Researcher: The target is a FadR family transcriptional regulator from Coriobacteriales.

Its sequence is: MQQMILSGELKAGDRLPSQRELARETKVSLSVVNAGITNLADRGFVRIEPRQGVYVADIARDGNIQTLVSMLDYTSTALDTSLLEPIISFRKALEPQIVRGACEHAAEDELDRIDAVVQKMEEASDETLPELTFDFHHEVEIASGNMVYSMLANTFKDIYISFFRATQAYYHPERSLPFFRHMADLIREGDAEGAVAAQMKEFSVWLEAMPKKTNA

The starting 66-residue minibinder is: MSRSSRSSAERAFFEALISLMKKEAEELLEEVEESGDDDDEDIEKAKDLFKFYKYLAKFFRKPSRR

What is the site like?

Modeller: It is largely hydrophobic, with polar edges. Binder helix 1 lies against target Leu40, Phe45, Met71 and Tyr74, while helix 2 runs from target Val32 toward Leu10. All structures and binding effects here are computed estimates, with no experimental test behind them.

Researcher: The first trial changes binder Leu20 to Phe, in helix 1, where leucine touches target Arg43 and Phe45. What happens?

Modeller: It ranks better and becomes the parent, the design that further substitutions build on. Phe20 keeps those partners and adds target Asn39 and Leu40. The larger ring probably fills this patch more fully, although binder Leu17 loses target Leu40 and binder Glu24 loses its salt bridge.

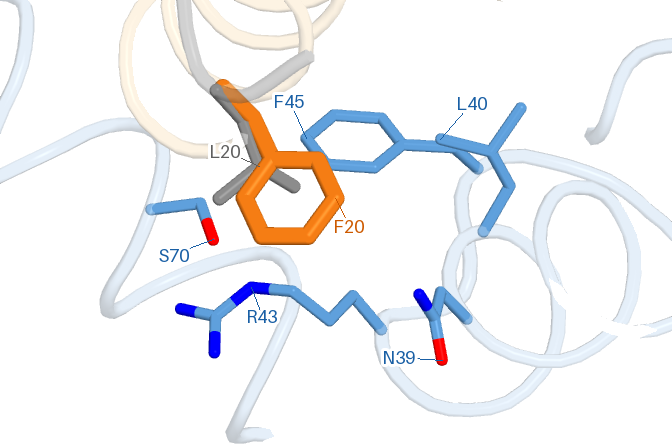
Leu20 to Phe, with the old side chain gray, the new one orange, and target residues including Leu40 and Phe45 blue. In every panel, a dashed line is a polar contact in that particular model; the text goes by what most predictions agree on, which may be fewer bonds.

Researcher: What about Ala12 to Val, Glu15 to Leu, Tyr53 to Arg and Lys58 to Leu? Ala12 and Lys58 only graze the target, Glu15 meets target Tyr74, and Tyr53 hydrogen-bonds to target Gly36 and Asn39.

Modeller: The set ranks far worse, with no reliable placement on the target. Losing Tyr53's ring and hydrogen bonds may matter, but no substitution is isolated.

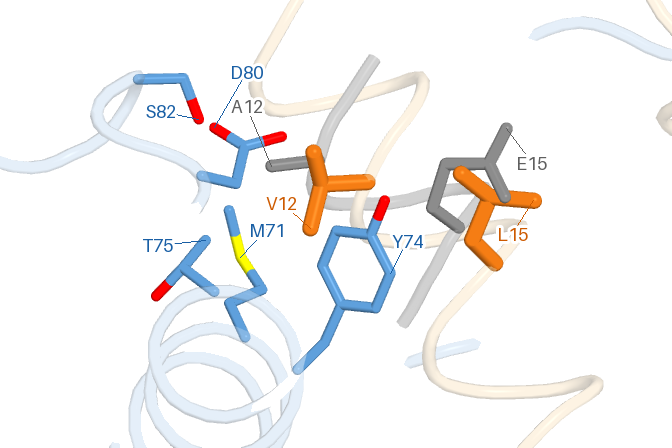
Ala12 to Val and Glu15 to Leu, overlaid on the parent's pose near target Met71 and Tyr74.

Researcher: And Ala9 to Ile, Phe13 to Met, Ser19 to Glu and Glu24 to Asp, all in helix 1? Phe13 nestles among target Phe45, Ile59 and Met71; the others make marginal contact.

Modeller: Together they are predicted to be neutral, so the parent stays. Met13 retains most of the ring's partners, Ile9 and Glu19 meet target Ser82 and Tyr74 respectively, and Asp24 hydrogen-bonds to target Asn39. These gains may offset contacts lost at binder Ser8 and Tyr53.

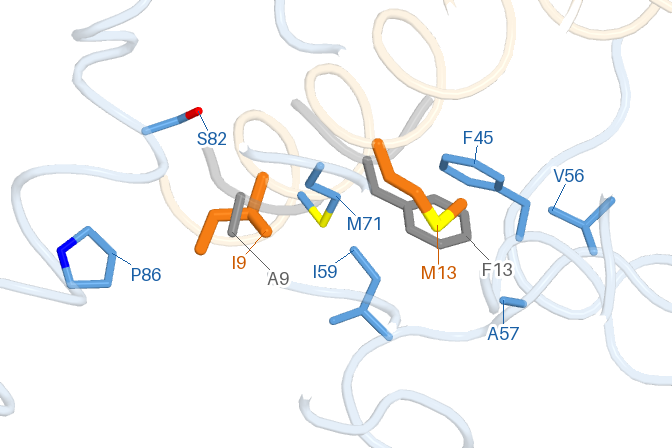
Phe13 to Met and Ala9 to Ile near target Phe45, Ile59, Met71 and Ser82.

Researcher: Next come Glu15 to Asp, Glu24 to Asp, Phe52 to Leu and Leu56 to Lys. Glu15 touches target Tyr74, Phe52 covers target Val33, Gly36 and Ile37, and the others touch lightly.

Modeller: This is computed to be strongly unfavorable, and no dependable pose emerges. Shrinking Phe52 and placing lysine's charge near hydrophobic target residues are both plausible causes.

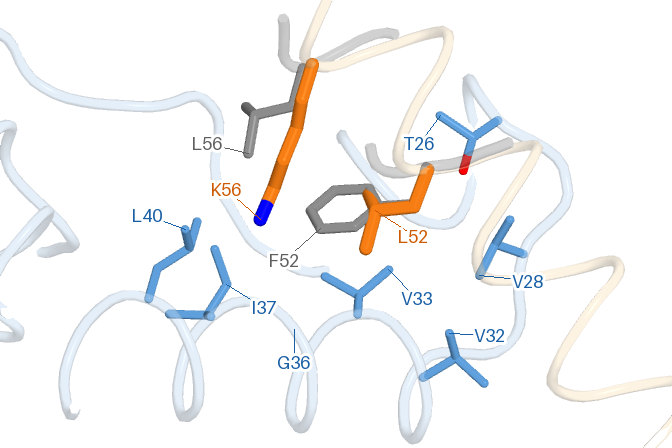
Phe52 to Leu and Leu56 to Lys with target Val33, Gly36, Ile37 and Leu40.

Researcher: What of Leu56 to Met alone? This helix 2 leucine skims target Leu16, Leu22, Ile37 and Leu40.

Modeller: It is predicted to be beneficial and is carried forward. Met56 settles against target Leu22, and binder Phe59 and Phe60 gain target Leu16, though some hydrogen bonds disappear elsewhere. A flexible, uncharged chain seems to suit this hydrophobic patch.

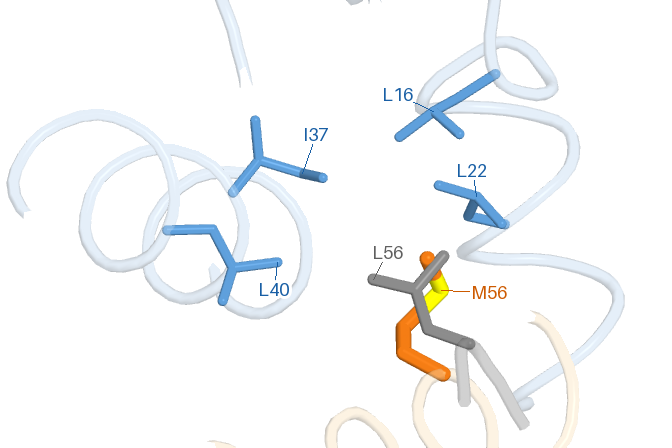
Leu56 to Met among target Leu16, Leu22, Ile37 and Leu40.

Researcher: How about Ser2 to Val, Leu17 to Thr, Tyr53 to His and Tyr55 to Asn? Ser2 has no stable partner. On the target, Leu17 meets Phe45, Tyr53 meets Gly36 and Asn39, and Tyr55 meets Glu25 and Thr26.

Modeller: That variant ranks far worse. Thr17 keeps its partner, but His53 loses the hydrogen bond to target Asn39, and Asn55 retains only target Thr26. Reduced coverage by helix 2 may contribute.

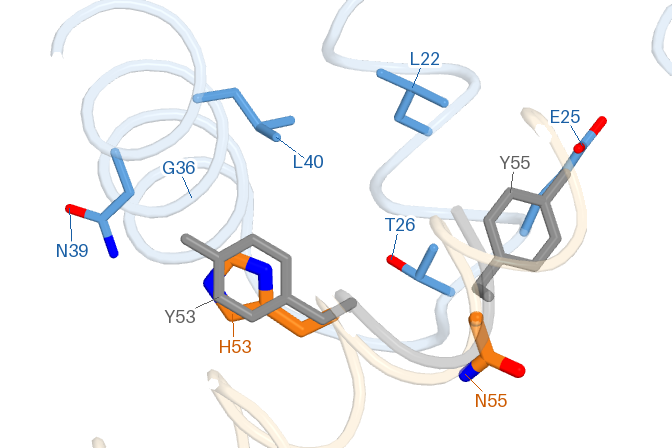
Tyr55 to Asn and Tyr53 to His near target Glu25, Thr26, Gly36 and Asn39.

Researcher: And Glu10 to Leu, Ala16 to Gly, Phe52 to Leu and Arg61 to Leu? Ala16 rests on target Phe45 and Met71, Phe52 on target Val33, Gly36 and Ile37; the others make little or no contact.

Modeller: The combination is predicted to be strongly deleterious. Gly16 hardly reaches the target, and Leu52 keeps only target Val33. Lost packing and glycine's tendency to destabilize helices could both be responsible.

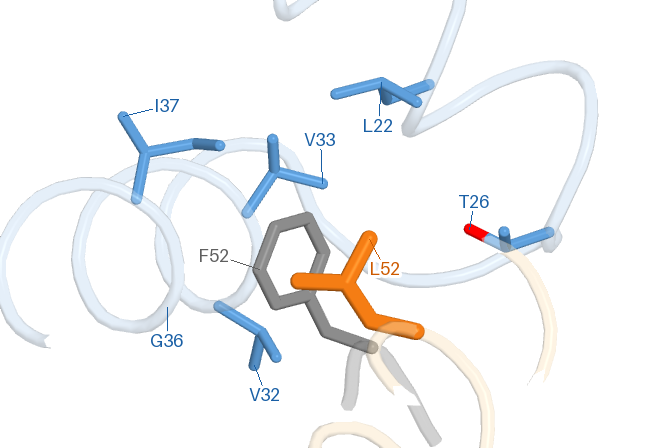
Phe52 to Leu beside target Val33, Gly36 and Ile37.

Researcher: What does Pro63 to His do? The proline, late in helix 2, brushes target Glu9.

Modeller: It ranks about the same and is not kept. His63 lies against target Leu10 and forms a backbone hydrogen bond with it. Losses elsewhere, including binder Phe59's contact with target Leu16, may cancel that gain.

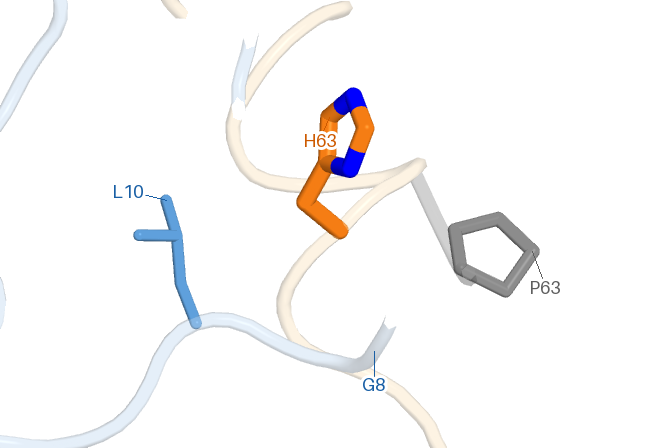
Pro63 to His near target Gly8 and Leu10, with the old binder overlaid on the new pose.

Researcher: And Ala16 to Ile, where the alanine faces target Phe45 and Met71?

Modeller: It ranks worse. Ile16 adds target Tyr74, but binder Phe13 loses target Thr67 and binder Phe20 loses target Asn39. The branched side chain may push its neighbors out of place.

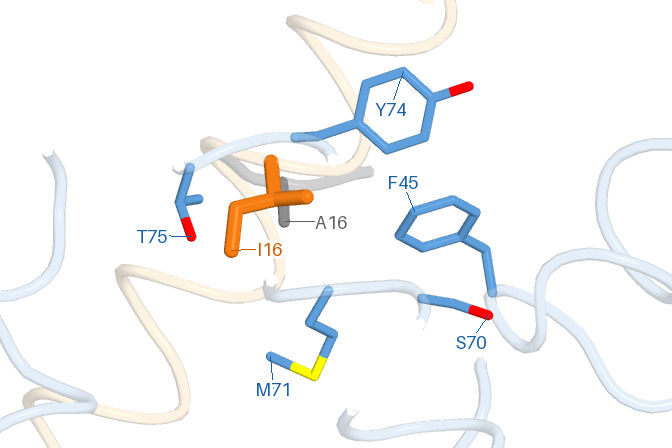
Ala16 to Ile against target Phe45, Met71 and Tyr74.

Researcher: Phe13 to Tyr adds a hydroxyl to a ring contacting target Phe45, Ala57, Ile59, Thr67 and Met71. How does it fare?

Modeller: It is computed to be strongly unfavorable. Tyr13 hydrogen-bonds to the backbone of target Phe45 and reaches Val56, but loses Ala57 and Thr67. The bond probably cannot repay the cost of fitting a polar group into this hydrophobic pocket.

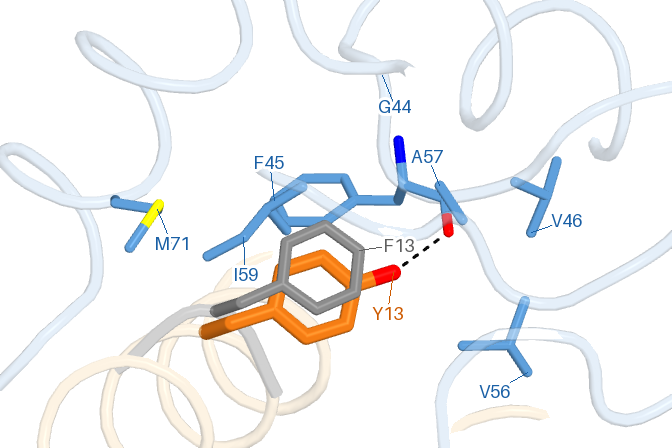
Phe13 to Tyr among target Phe45, Val56, Ile59 and Met71.

Researcher: What about Pro63 to Ile, replacing that light touch on target Glu9?

Modeller: This ranks worse. Ile63 contacts target Leu10 without the backbone bond histidine makes, so it may compensate less for contacts lost elsewhere, here at binder Glu15, Phe20 and Tyr53.

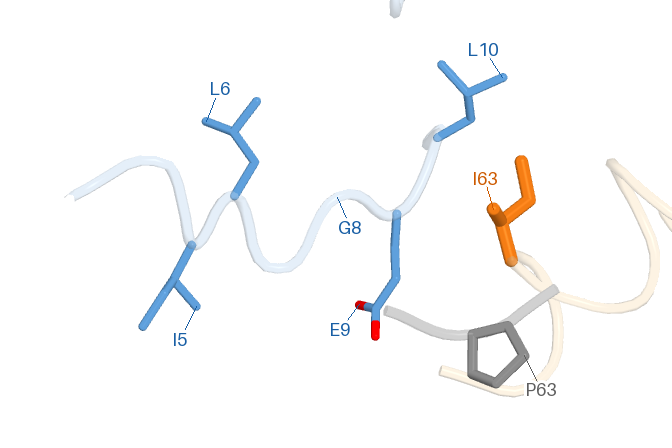
Pro63 to Ile near target Glu9 and Leu10.

Researcher: Next are Ser4 to Arg, Arg11 to Phe, Phe13 to Thr and Leu49 to Ala. Ser4 and Arg11 lack stable partners, Phe13 fills its pocket, and Leu49 touches target Val32.

Modeller: They are predicted to be strongly deleterious. The binder shifts, with Thr13 only grazing target Met71 and Ala49 scarcely reaching target Val32. Removing hydrophobic bulk from both helices is the likely cause.

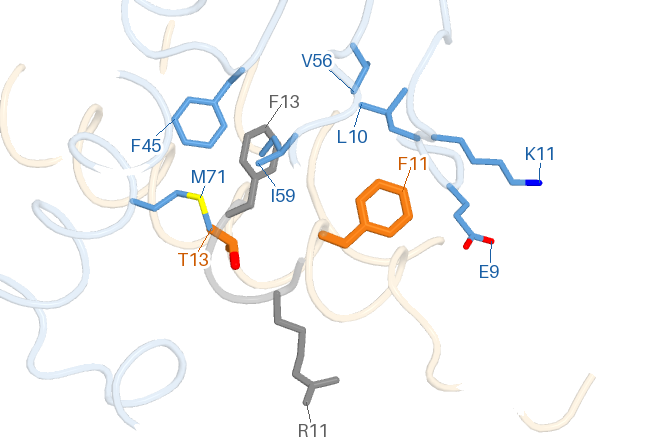
Phe13 to Thr and Arg11 to Phe with target Phe45, Ile59 and Met71.

Researcher: And Arg6 to Tyr, Ser19 to Phe, Lys23 to Arg and Pro63 to His? Arg6 and Lys23 make no lasting contact, while Ser19 brushes target Tyr74 and Pro63 target Glu9.

Modeller: This set is computed to be favorable and becomes the parent. Phe19 covers target Asp73, Tyr74 and Thr77, Arg23 forms a salt bridge with Asp73, and His63 again bonds to target Leu10. Tyr6 stays unengaged. Since His63 alone is neutral, the helix 1 changes probably contribute, though their shares are unknown.

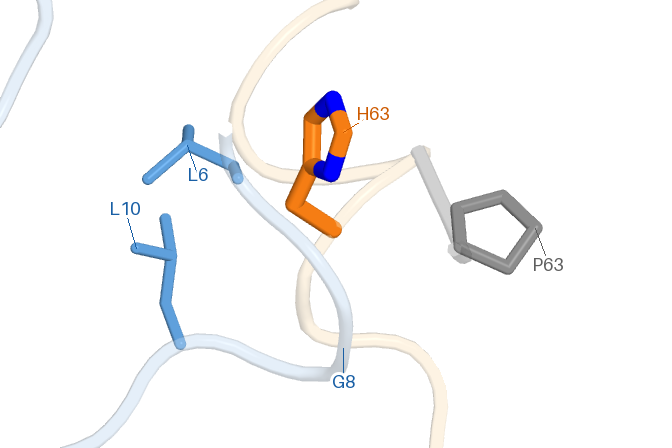
Pro63 to His near target Leu6, Gly8 and Leu10, with the old binder overlaid on the new pose.

Researcher: How does Leu17 to Tyr fare? The leucine sits in helix 1 against target Leu40 and Phe45.

Modeller: It ranks far worse. Tyr17 keeps those partners and adds target Val46, so the contacts do not explain the drop. Crowding or a buried hydroxyl is possible.

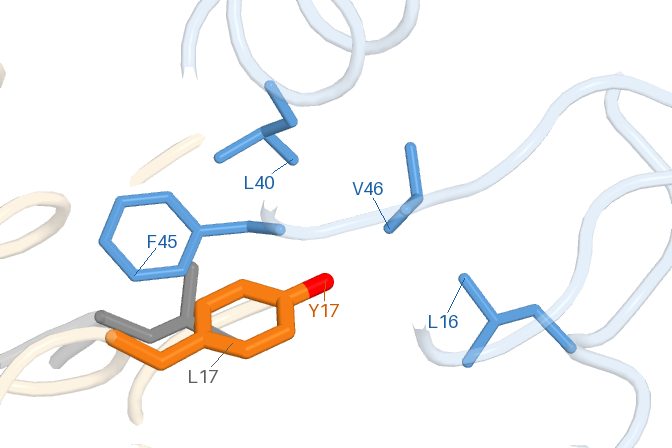
Leu17 to Tyr beside target Leu40, Phe45 and Val46.

Researcher: And Asp48 to Glu, in helix 2, where aspartate lies against target Val28 and Val32?

Modeller: It is predicted to be neutral, and the parent stays. Glu48 keeps those contacts and hydrogen-bonds to target Ser29, perhaps gaining little because water competes for the same groups.

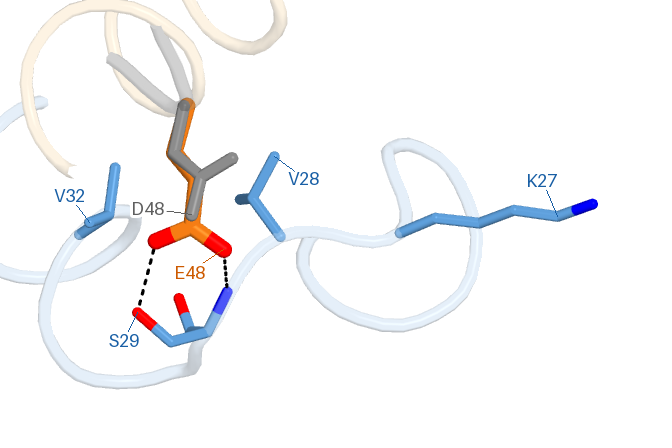
Asp48 to Glu near target Val28, Ser29 and Val32.

Researcher: What about Ala9 to Met, Glu15 to Met, Phe59 to Ile and Phe60 to Trp? Ala9 touches lightly, Glu15 meets target Tyr74, and both phenylalanines contact target Leu10 and Leu16.

Modeller: The result ranks far worse. Met9 gains target Leu83 and Pro86, Met15 keeps its partner, and Trp60 adds target Val56, but Ile59 disengages and His63 loses its backbone bond. Those losses may outweigh the gains.

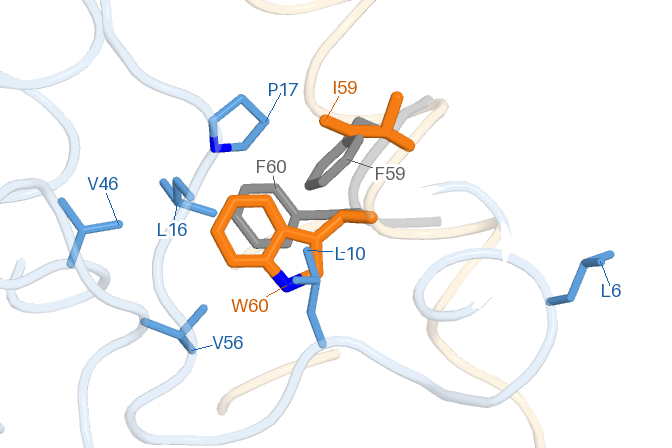
Phe60 to Trp and Phe59 to Ile near target Leu10, Leu16, Pro17 and Val56.

Researcher: And Phe20 to Trp, where the ring now contacts target Leu40, Arg43 and Phe45?

Modeller: It ranks about level and is not adopted. Trp20 adds target Asn39, while binder Leu17 loses target Leu40. Phenylalanine apparently supplies enough bulk already.

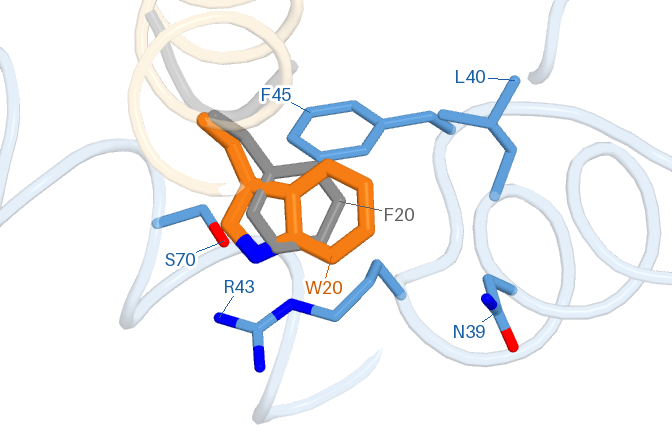
Phe20 to Trp among target Asn39, Leu40, Arg43 and Phe45.

Researcher: Which design is best overall?

Modeller: The one carrying Arg6 to Tyr, Ser19 to Phe, Leu20 to Phe, Lys23 to Arg, Leu56 to Met and Pro63 to His. It ranks far better than the start, with a confidently predicted interface.

Its sequence is: MSRSSYSSAERAFFEALIFFMKREAEELLEEVEESGDDDDEDIEKAKDLFKFYKYMAKFFRKHSRR

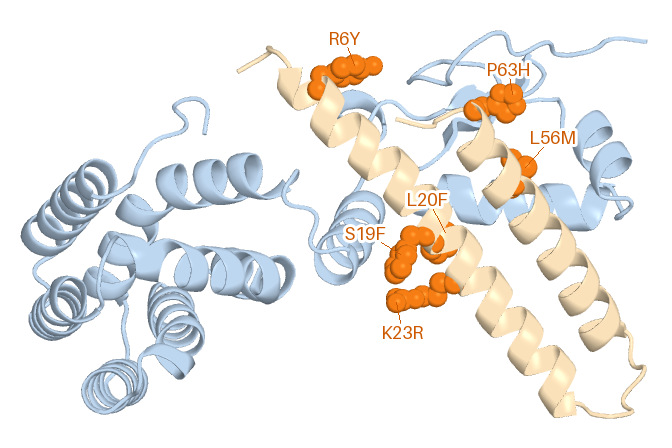
The final complex, with the target pale blue, the binder pale orange and side chains that differ from the start as orange spheres.

Researcher: What does this target want from a binder?

Modeller: The predictions favor closely fitted hydrophobic side chains. On binder helix 1, that means Phe13, a small Ala16, Leu17 and an aromatic residue at 20, all around target Phe45. Phe19 and Arg23 by target Asp73 are favored as part of a group.

On binder helix 2, they favor flexible Met56 and appear to favor keeping Phe52, Tyr53, Tyr55, Phe59 and Phe60, although the evidence for those rings comes from combined substitutions.

They argue against tyrosine at binder positions 13 or 17, isoleucine at 16 or 63, and probably a charge at 56 or shrinking the aromatic anchors. An added hydrogen bond alone is no assurance of better predicted binding.